Target, an FeS cluster biogenesis domain-containing protein from Kyrpidia (possibly one domain of it): MTVSPEARRYILDLARAEERPWHGVRLQVIPGCGGLRFILSLDDPRPGDTEITASELTILADPFSATFLDELVVDYSAEEDDLTFRHPDSFGSSC

Starting binder, a nanobody numbered sequentially along its chain: QVQLQESGGGLVQAGGSLRLSCKASGITVSTYIMTWYRQAPGKERELVALIPPGGPTATVDSVKGRFTISRDNVQNTVYLEMNNLKPEDTAVYYCNARRKGYRERYWGQGTQVTVSS

Here is the predicted structure of the unmutated complex.
């Protein structure tokens, strides 16, 4: 799993705005018609989670999602002012 | 050479069931991410279900609870069990294989599933 320096900064900026405590960054992998989709949120560890470190972030994932993290690249798009996700099993936004 | 051969498609009434098979040769299905796709007329190919090596399976929301992907390592075959079929499930279903860290993808020729109302 790769998290770019720009993506890390974007994530930390979102985390500073969060009022409740959190202990990691959850990556949820969801199968969709256009391939795998990725959702990033702030969360606490849950039973059965896989925990990894990427760019000094604690990454949390359920067993299914953890299977796909090793080939995941998380970057930041200044044009969209949002994170982007690149993965071999993700084909884009539409069916 | 790598070959994926889908079978088990056909015509079925709504509410019916089918079991698709994807028999592989030239690869070992247990070491590949095996995926079922489907393509309806006039639509883009869409992911339906996948089974990674040793890992939990997943299905898209539109078929969750109705479709189940599984693997038989002895037969070197991947299955898609389809229950409570609906007309919107009508499509050509394709089997796909990909190994982590490799760019190559292998596709079958597809099997037609037609669900009549």
């Amino acid at each position: 799993m790769t998290v770019s320096p720009e993506a890390r900064r974007y994530i930390l900026d979102l985390a500073r705005a969060e009022e409740r405590p959190w202990h990691g960054v959850r990556l949820q992998v969801i199968p969709g018609c256009g391939g795998l989709r990725f959702i990033l949120s702030l969360d606490d560890p849950r039973p059965g989670d896989t925990e990894i470190t990427a760019s000094e972030l604690t990454i949390l994932a359920d067993p299914f999602s953890a299977t796909f993290l090793d080939e995941l690249v998380v970057d930041y798009s200044a044009e969209e002012d949002d994170l982007t996700f690149r993965h071999p099993d993700s084909f884009g936004s539409s069916c | 050479q790598v070959q994926l051969q889908e079978s088990g498609g056909g015509l079925v009434q709504a509410g019916g069931s089918l079991r698709l098979s994807c028999k592989a040769s030239g690869i070992t299905v247990s070491t590949y991410i095996m995926t079922w796709y489907r393509q309806a007329p006039g639509k883009e190919r869409e992911l339906v279900a996948l089974i990674p090596p040793g890992g939990p399976t997943a299905t898209v929301d539109s078929v969750k609870g109705r479709f189940t992907i599984s693997r038989d390592n002895v037969q070197n075959t991947v299955y898609l069990e389809m229950n409570n079929l609906k007309p919107e499930d009508t499509a050509v279903y394709y089997c796909n294989a990909r190994r982590k860290g490799y760019r190559e993808r292998y596709w079958g020729q597809g099997t037609q599933v037609t669900v009549s109302s």

The target site combines a helical patch (P63, F64, T67, F68), the stretch from P31 to L36, and loops carrying acidic D70, E71 and D89 alongside P88 and F91. The binder starts with CDR2 on the helical patch, CDR3 on the acidic loops, and its framework against the P31 stretch and F91.

All structures and binding effects here are computed, and none is measured. Each variant is built on and compared with the reference, the best design so far.

## Variant 1: position 50

Q: How does L50F alter the interaction with the target?

A: The predicted interaction is greatly diminished. The binder's L50, in CDR2, rests against target F64 and F68, but with phenylalanine no reliable bound arrangement emerges. Aromatic neighbours do not guarantee room for another ring, and this one may be too bulky. The reference stays.

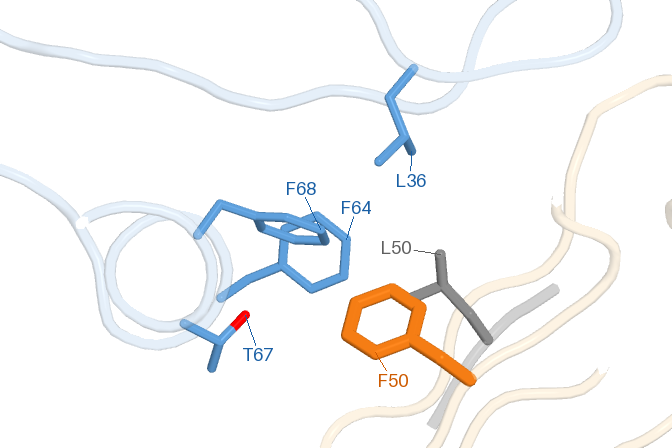
L50F near target L36, F64, T67 and F68, with the old side chain gray, the new one orange and target residues blue. Dashes in these pictures mark polar contacts in a single prediction; the text follows the consensus of the predictions, so the two can differ.

## Variant 2: position 99

Q: Which direction does binding move with R99E?

A: Upward, in the prediction. Neither arginine nor glutamate at this CDR3 position holds a lasting contact with the target. Elsewhere, binder L47 gains packing on target C33, while binder L50 and K100 lose packing on target F64 and D70, respectively. These contacts do not explain the gain, which may be an indirect effect on the loop. R99E enters the reference.

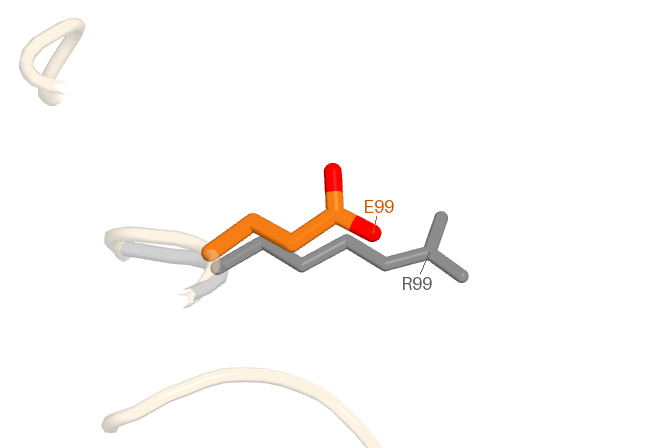
R99E, with no target residue close enough to draw.

## Variant 3: position 58

Q: After A58G, does the binder hold the target more or less avidly?

A: More avidly, as modelled. The binder's A58, in CDR2, packs against target P31 and F64, whereas glycine only grazes them. Binder K100 also regains its packing on target D70. Removing a methyl group may let the surrounding surfaces settle together more comfortably. A58G is carried forward.

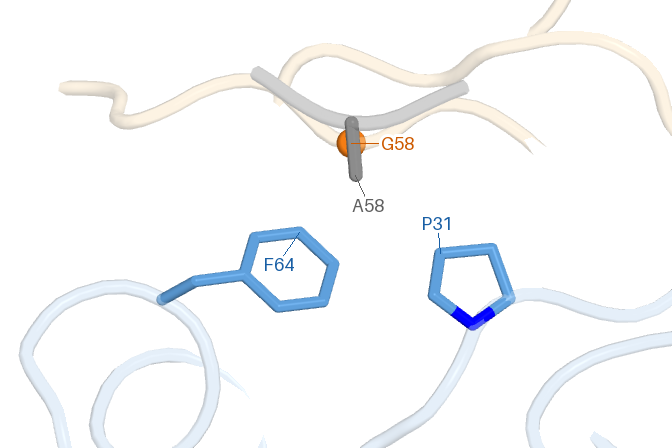
A58G beside target P31 and F64.

## Variant 4: positions 50, 102 and 105

Q: Is complex formation favoured or disfavoured by L50V+Y102Q+R105H?

A: It is predicted to be favoured. In the current reference, binder L50 lies against target P31, L36 and F68; the shorter valine sits on F64 and F68. In CDR3, Y102 only brushes target E71, and glutamine brushes E71 and P88. Binder H105 keeps the arginine's hydrogen bond to the target P88 backbone and its packing on F91, but packs on D89 in place of a salt bridge.

The framework contacts also rearrange. Binder E44 reaches target C95, binder R45 forms a backbone hydrogen bond with target G34, and binder E46 meets target G32. Binder L47 loses its backbone bond and packing with target C33, and binder V60 leaves target G32. No single swap can take the credit, and all three join the reference.

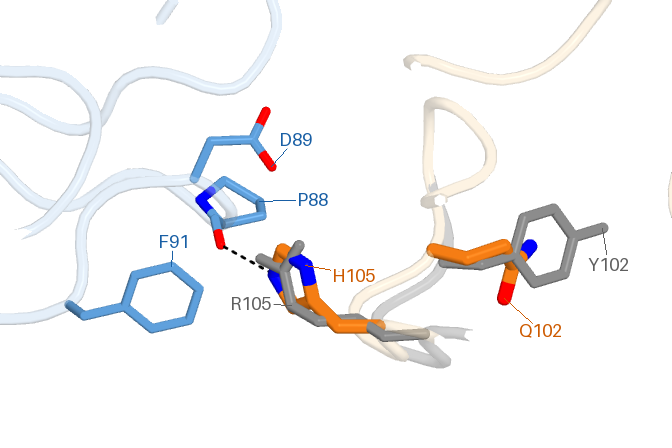
R105H and Y102Q, with target P88, D89 and F91.

## Variant 5: position 100

Q: Is binding diminished in the K100F variant?

A: Yes, predicted binding falls sharply. The binder's K100, in CDR3, hydrogen-bonds to the target T67 backbone and forms a salt bridge with D70. Phenylalanine lies against both but can supply neither bond, which probably explains the loss. The binder shifts: its Y37 and L47 pick up target D89, while its framework loses contacts with target F91, C95 and G34. The reference keeps K100.

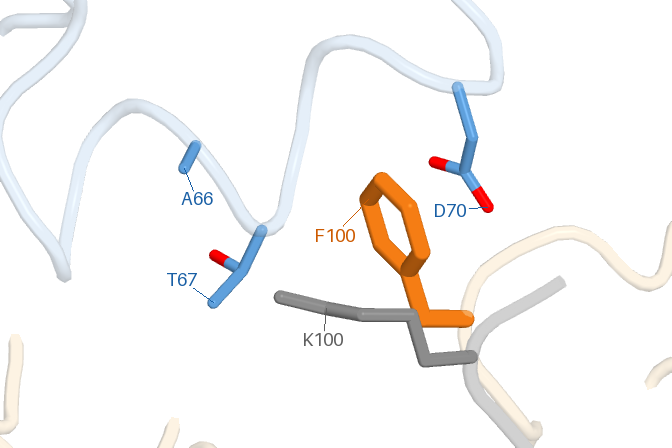
K100F near target A66, T67 and D70, with the old binder laid onto the new pose.

## Variant 6: position 55

Q: What does G55L do to the interaction?

A: It greatly weakens the computed interaction. The binder's G55, in CDR2, scarcely reaches target T67. Leucine adds packing on target P63, and binder P52 gains contact with T67, so the contacts alone do not explain the drop. The loop may need a backbone shape that glycine adopts more easily. The swap is dropped.

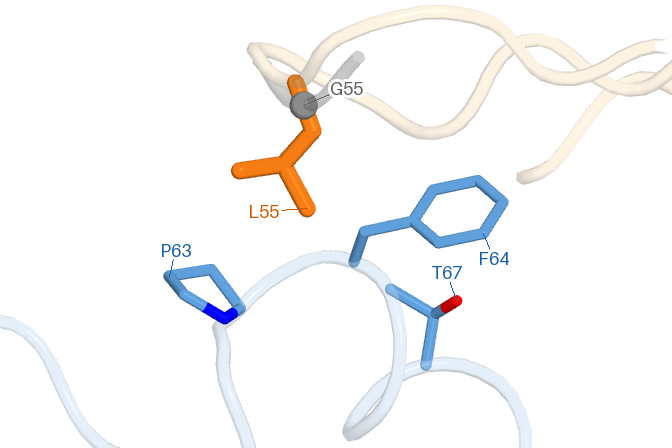
G55L near target P63, F64 and T67, with the old binder laid onto the new pose.

## Variant 7: position 101

Q: Which way does binding move with G101F?

A: Steeply downward, by prediction. The backbone of binder G101, in CDR3, hydrogen-bonds to target E71. With phenylalanine, this position has no lasting target contact, the binder shifts, and its E44 and E46 come away from target C95, G32 and C33. A large nonpolar ring seems a poor fit beside this acidic loop. The reference is unchanged.

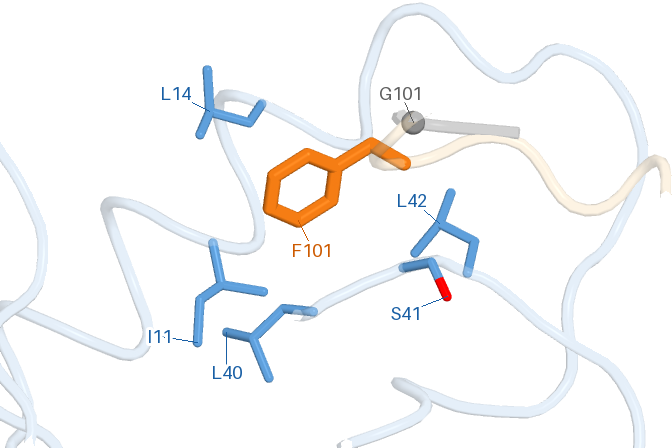
G101F with target I11, L14, L40, S41 and L42, and the old binder laid onto the new pose.

## Variant 8: position 50

Q: After V50G, is binding more or less avid?

A: Much less avid, the prediction suggests. Binder V50 packs on target F64 and F68, while glycine just skims F64. The framework slips too: binder Y37 gains target G35 and binder E44 trades target C95 for G34, while the backbone bond from binder R45 and the E46 contact with target G32 disappear. Taken with L50F, this suggests that the aromatic patch needs a nonpolar side chain of moderate size. V50 stays.

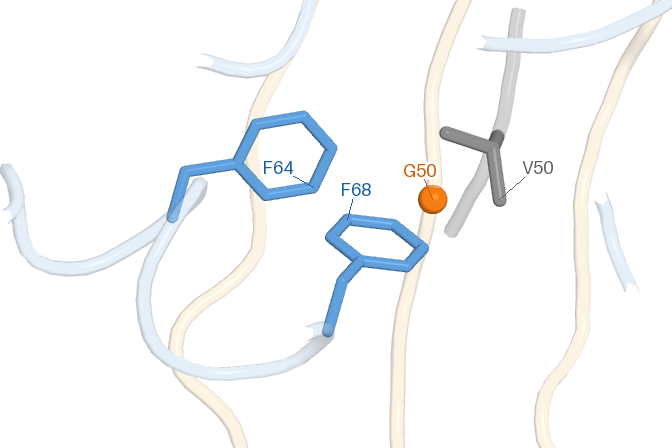
V50G facing target F64 and F68.

## Variant 9: positions 33, 58 and 101

Q: Does I33M+G58P+G101F favour or disfavour the complex?

A: The complex is strongly disfavoured in the model, with no dependable placement of the binder. In the reference, binder I33 in CDR1 lightly touches target F68, E71 and D89, binder G58 grazes target P31 and F64, and binder G101 bonds to target E71. G101F is damaging alone and could account for the result, so little can be inferred about the other swaps. None is kept.

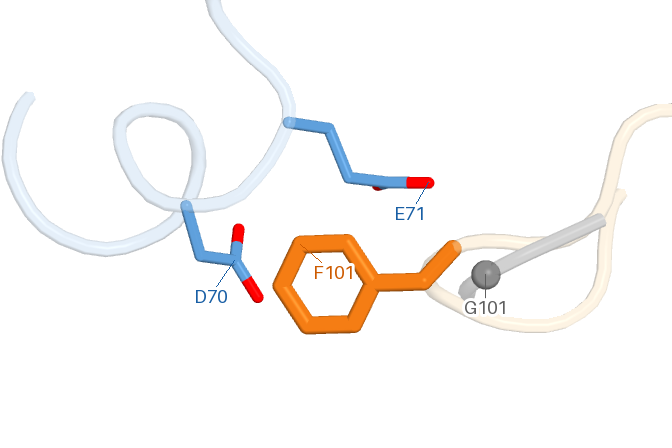
G101F near target D70 and E71, with the variant laid onto the reference pose.

## Variant 10: position 101

Q: Is binding diminished by G101N?

A: No, predicted binding is about the same. The binder's asparagine preserves the backbone hydrogen bond to target E71. Glycine is therefore not essential here. Asparagine is small and polar and can adopt some of glycine's unusual backbone angles, which may be why it fits where phenylalanine does not. The reference keeps G101.

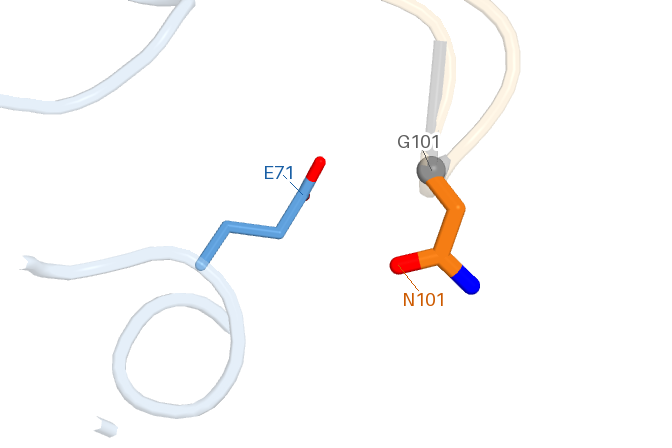
G101N beside target E71.

## Variant 11: position 100

Q: How does K100R alter the interaction?

A: It leaves the predicted interaction essentially unaltered. Like lysine, the binder's arginine hydrogen-bonds to the target T67 backbone and pairs with D70. Set against K100F, this points to a need for a long, positively charged hydrogen-bond donor, with either residue serving. K100 remains.

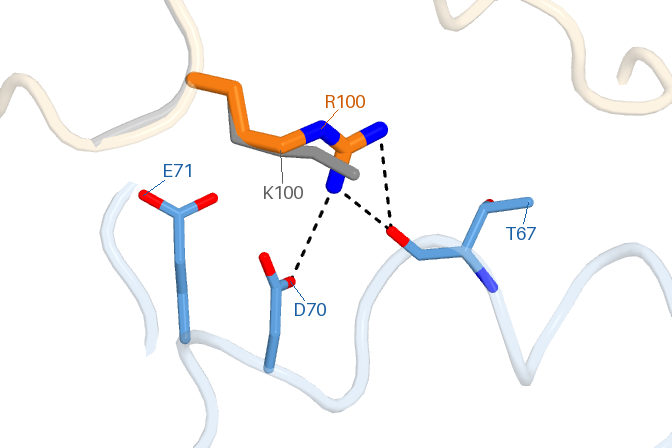
K100R with target T67, D70 and E71.

## Variant 12: position 56

Q: Which direction does binding take with P56L?

A: It stays roughly flat in the calculation. Proline and leucine at this CDR2 position both pack on target P63 and F64, and binder P52 gains contact with target T67. Nonpolar cover seems to matter more here than proline's rigid ring. The reference retains P56.

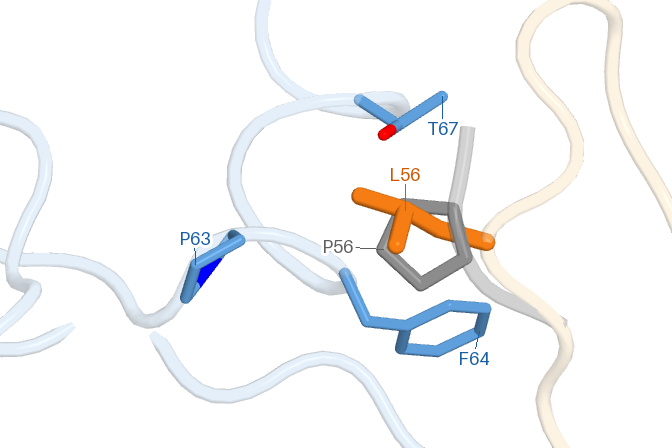
P56L with target P63, F64 and T67.

## Variant 13: positions 55, 98 and 101

Q: After G55K+R98Q+G101N, does the binder bind more or less avidly?

A: Far less avidly, as predicted, and no convincing complex forms. Binder R98, in CDR3, normally makes salt bridges with target E71 and D89 and packs on P88; neutral glutamine cannot form those bridges. G55K replaces the binder glycine near target T67, where leucine already fares badly. G101N alone is tolerated and keeps its bond to target E71, so suspicion falls on the other two swaps, whose effects cannot be separated. The reference stands.

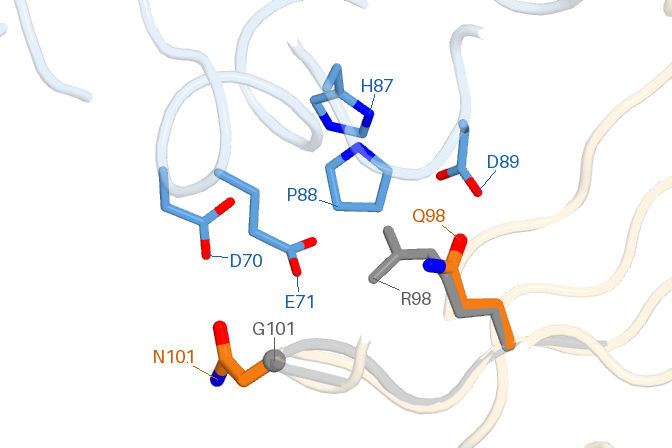
R98Q and G101N near target D70, E71, H87, P88 and D89, with the variant laid onto the reference pose.

## Variant 14: positions 59, 98 and 100

Q: Is complex formation favoured or disfavoured by T59N+R98G+K100A?

A: It is predicted to be heavily disfavoured, and the binder has no trustworthy position on the target. Binder T59, in CDR2, has only a glancing contact with target P31. The other swaps remove the binder charges that pair with target E71 and D89 (R98) and with D70 (K100). Losing that pairing is the likeliest cause, though no swap here is tested alone. All are discarded.

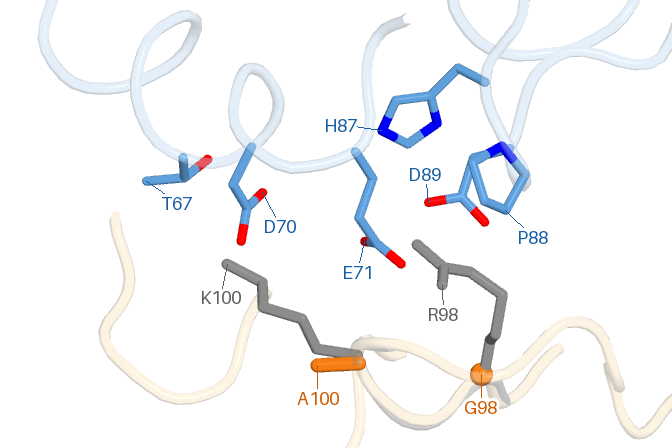
R98G and K100A near target T67, D70, E71, P88 and D89, with the variant laid onto the reference pose.

## Variant 15: position 55

Q: Is binding diminished in the G55P variant?

A: Yes, computed binding is lower, though the drop is smaller than with G55L. Proline, like the binder's glycine, hardly touches target T67, and binder E46 loses its packing on target G32. Since both replacements cost something despite glycine's minimal contact, its flexibility or small size may be what CDR2 needs. G55 stays.

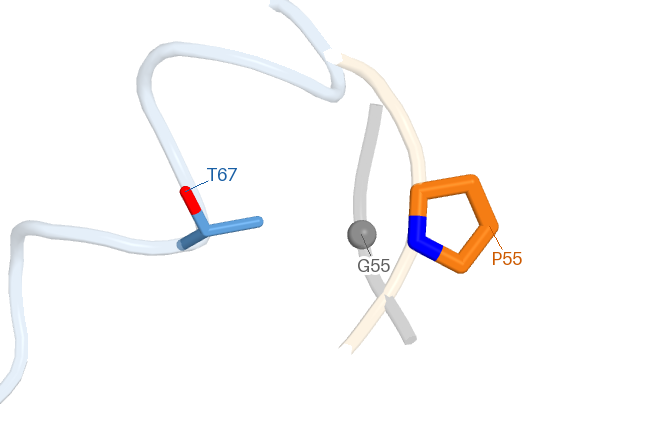
G55P beside target T67.

## Variant 16: positions 33, 52 and 58

Q: How does I33Y+P52F+G58I change the interaction?

A: The modelled interaction is greatly diminished, with no credible bound arrangement. In the reference, binder P52 in CDR2 rests on target F68, binder I33 skims target F68, E71 and D89, and binder G58 skims target P31 and F64. Every swap adds bulk near the target's aromatic patch, so crowding is plausible, but it cannot be pinned on one position. The reference is retained.

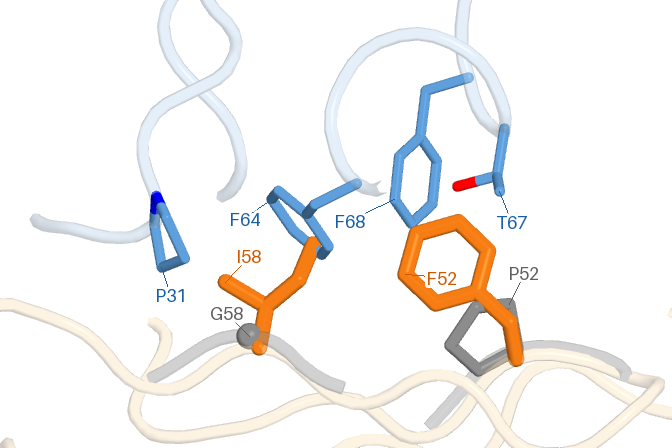
G58I and P52F near target P31, F64, T67 and F68, with the variant laid onto the reference pose.

## Variant 17: position 102

Q: Which way does binding move with Q102N?

A: Predicted binding stays about level. Binder Q102, in CDR3, only brushes target E71 and P88, and the shorter asparagine brushes E71 alone. Both amides sit at the margin of the interface, where a small change in length seems to matter little. Q102 is kept.

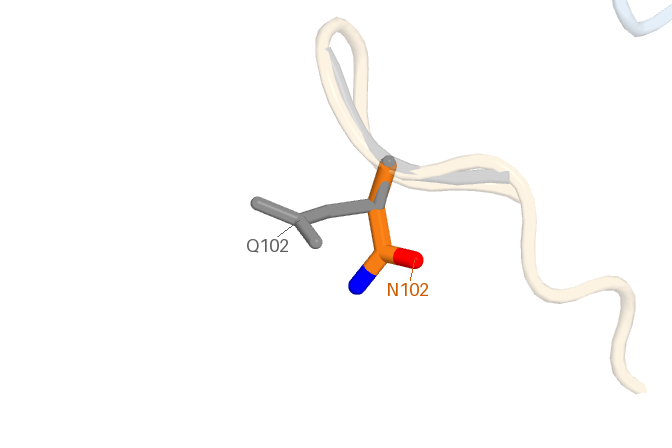
Q102N, with no target residue near enough to draw.

## What the target wants

The best design overall is variant 4, which carries L50V+A58G+R99E+Y102Q+R105H. It is predicted to bind far better than the start, with a confidently modelled interface.

Its sequence: QVQLQESGGGLVQAGGSLRLSCKASGITVSTYIMTWYRQAPGKERELVAVIPPGGPTGTVDSVKGRFTISRDNVQNTVYLEMNNLKPEDTAVYYCNAREKGQREHYWGQGTQVTVSS

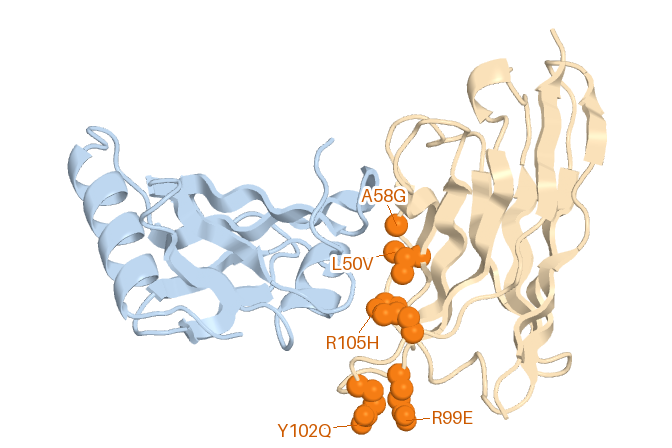
The whole final complex, with the target pale blue, the binder pale orange and the side chains that differ from the start as orange spheres.

On the target's acidic loops, the predictions favour positive charge from CDR3: lysine or arginine at binder position 100 for target D70 and the T67 backbone, and probably arginine at 98 for target E71 and D89, although 98 is changed only in combinations. Glycine or asparagine at binder 101 preserves the backbone bond to target E71. Binder H105 serves against target P88, D89 and F91, and glutamate is preferred to arginine at binder 99 for reasons the contacts leave open.

On the target's P63, F64 and F68 patch, they favour modest nonpolar side chains from CDR2: valine or leucine at 50, the existing P52, and proline or leucine at 56, with glycine at 55 and 58.

The binder's framework completes the modelled interface, though no swap tests it. Its Y37 and W107 pack on target F91, its E44 engages target S93, S94 and C95, and its R45, E46, L47 and V60 line the target's P31 to L36 stretch.

The predictions argue against phenylalanine at binder positions 50, 100 and 101, emptying position 50, replacing G55, and stripping the positive charges that face the target's acidic loops.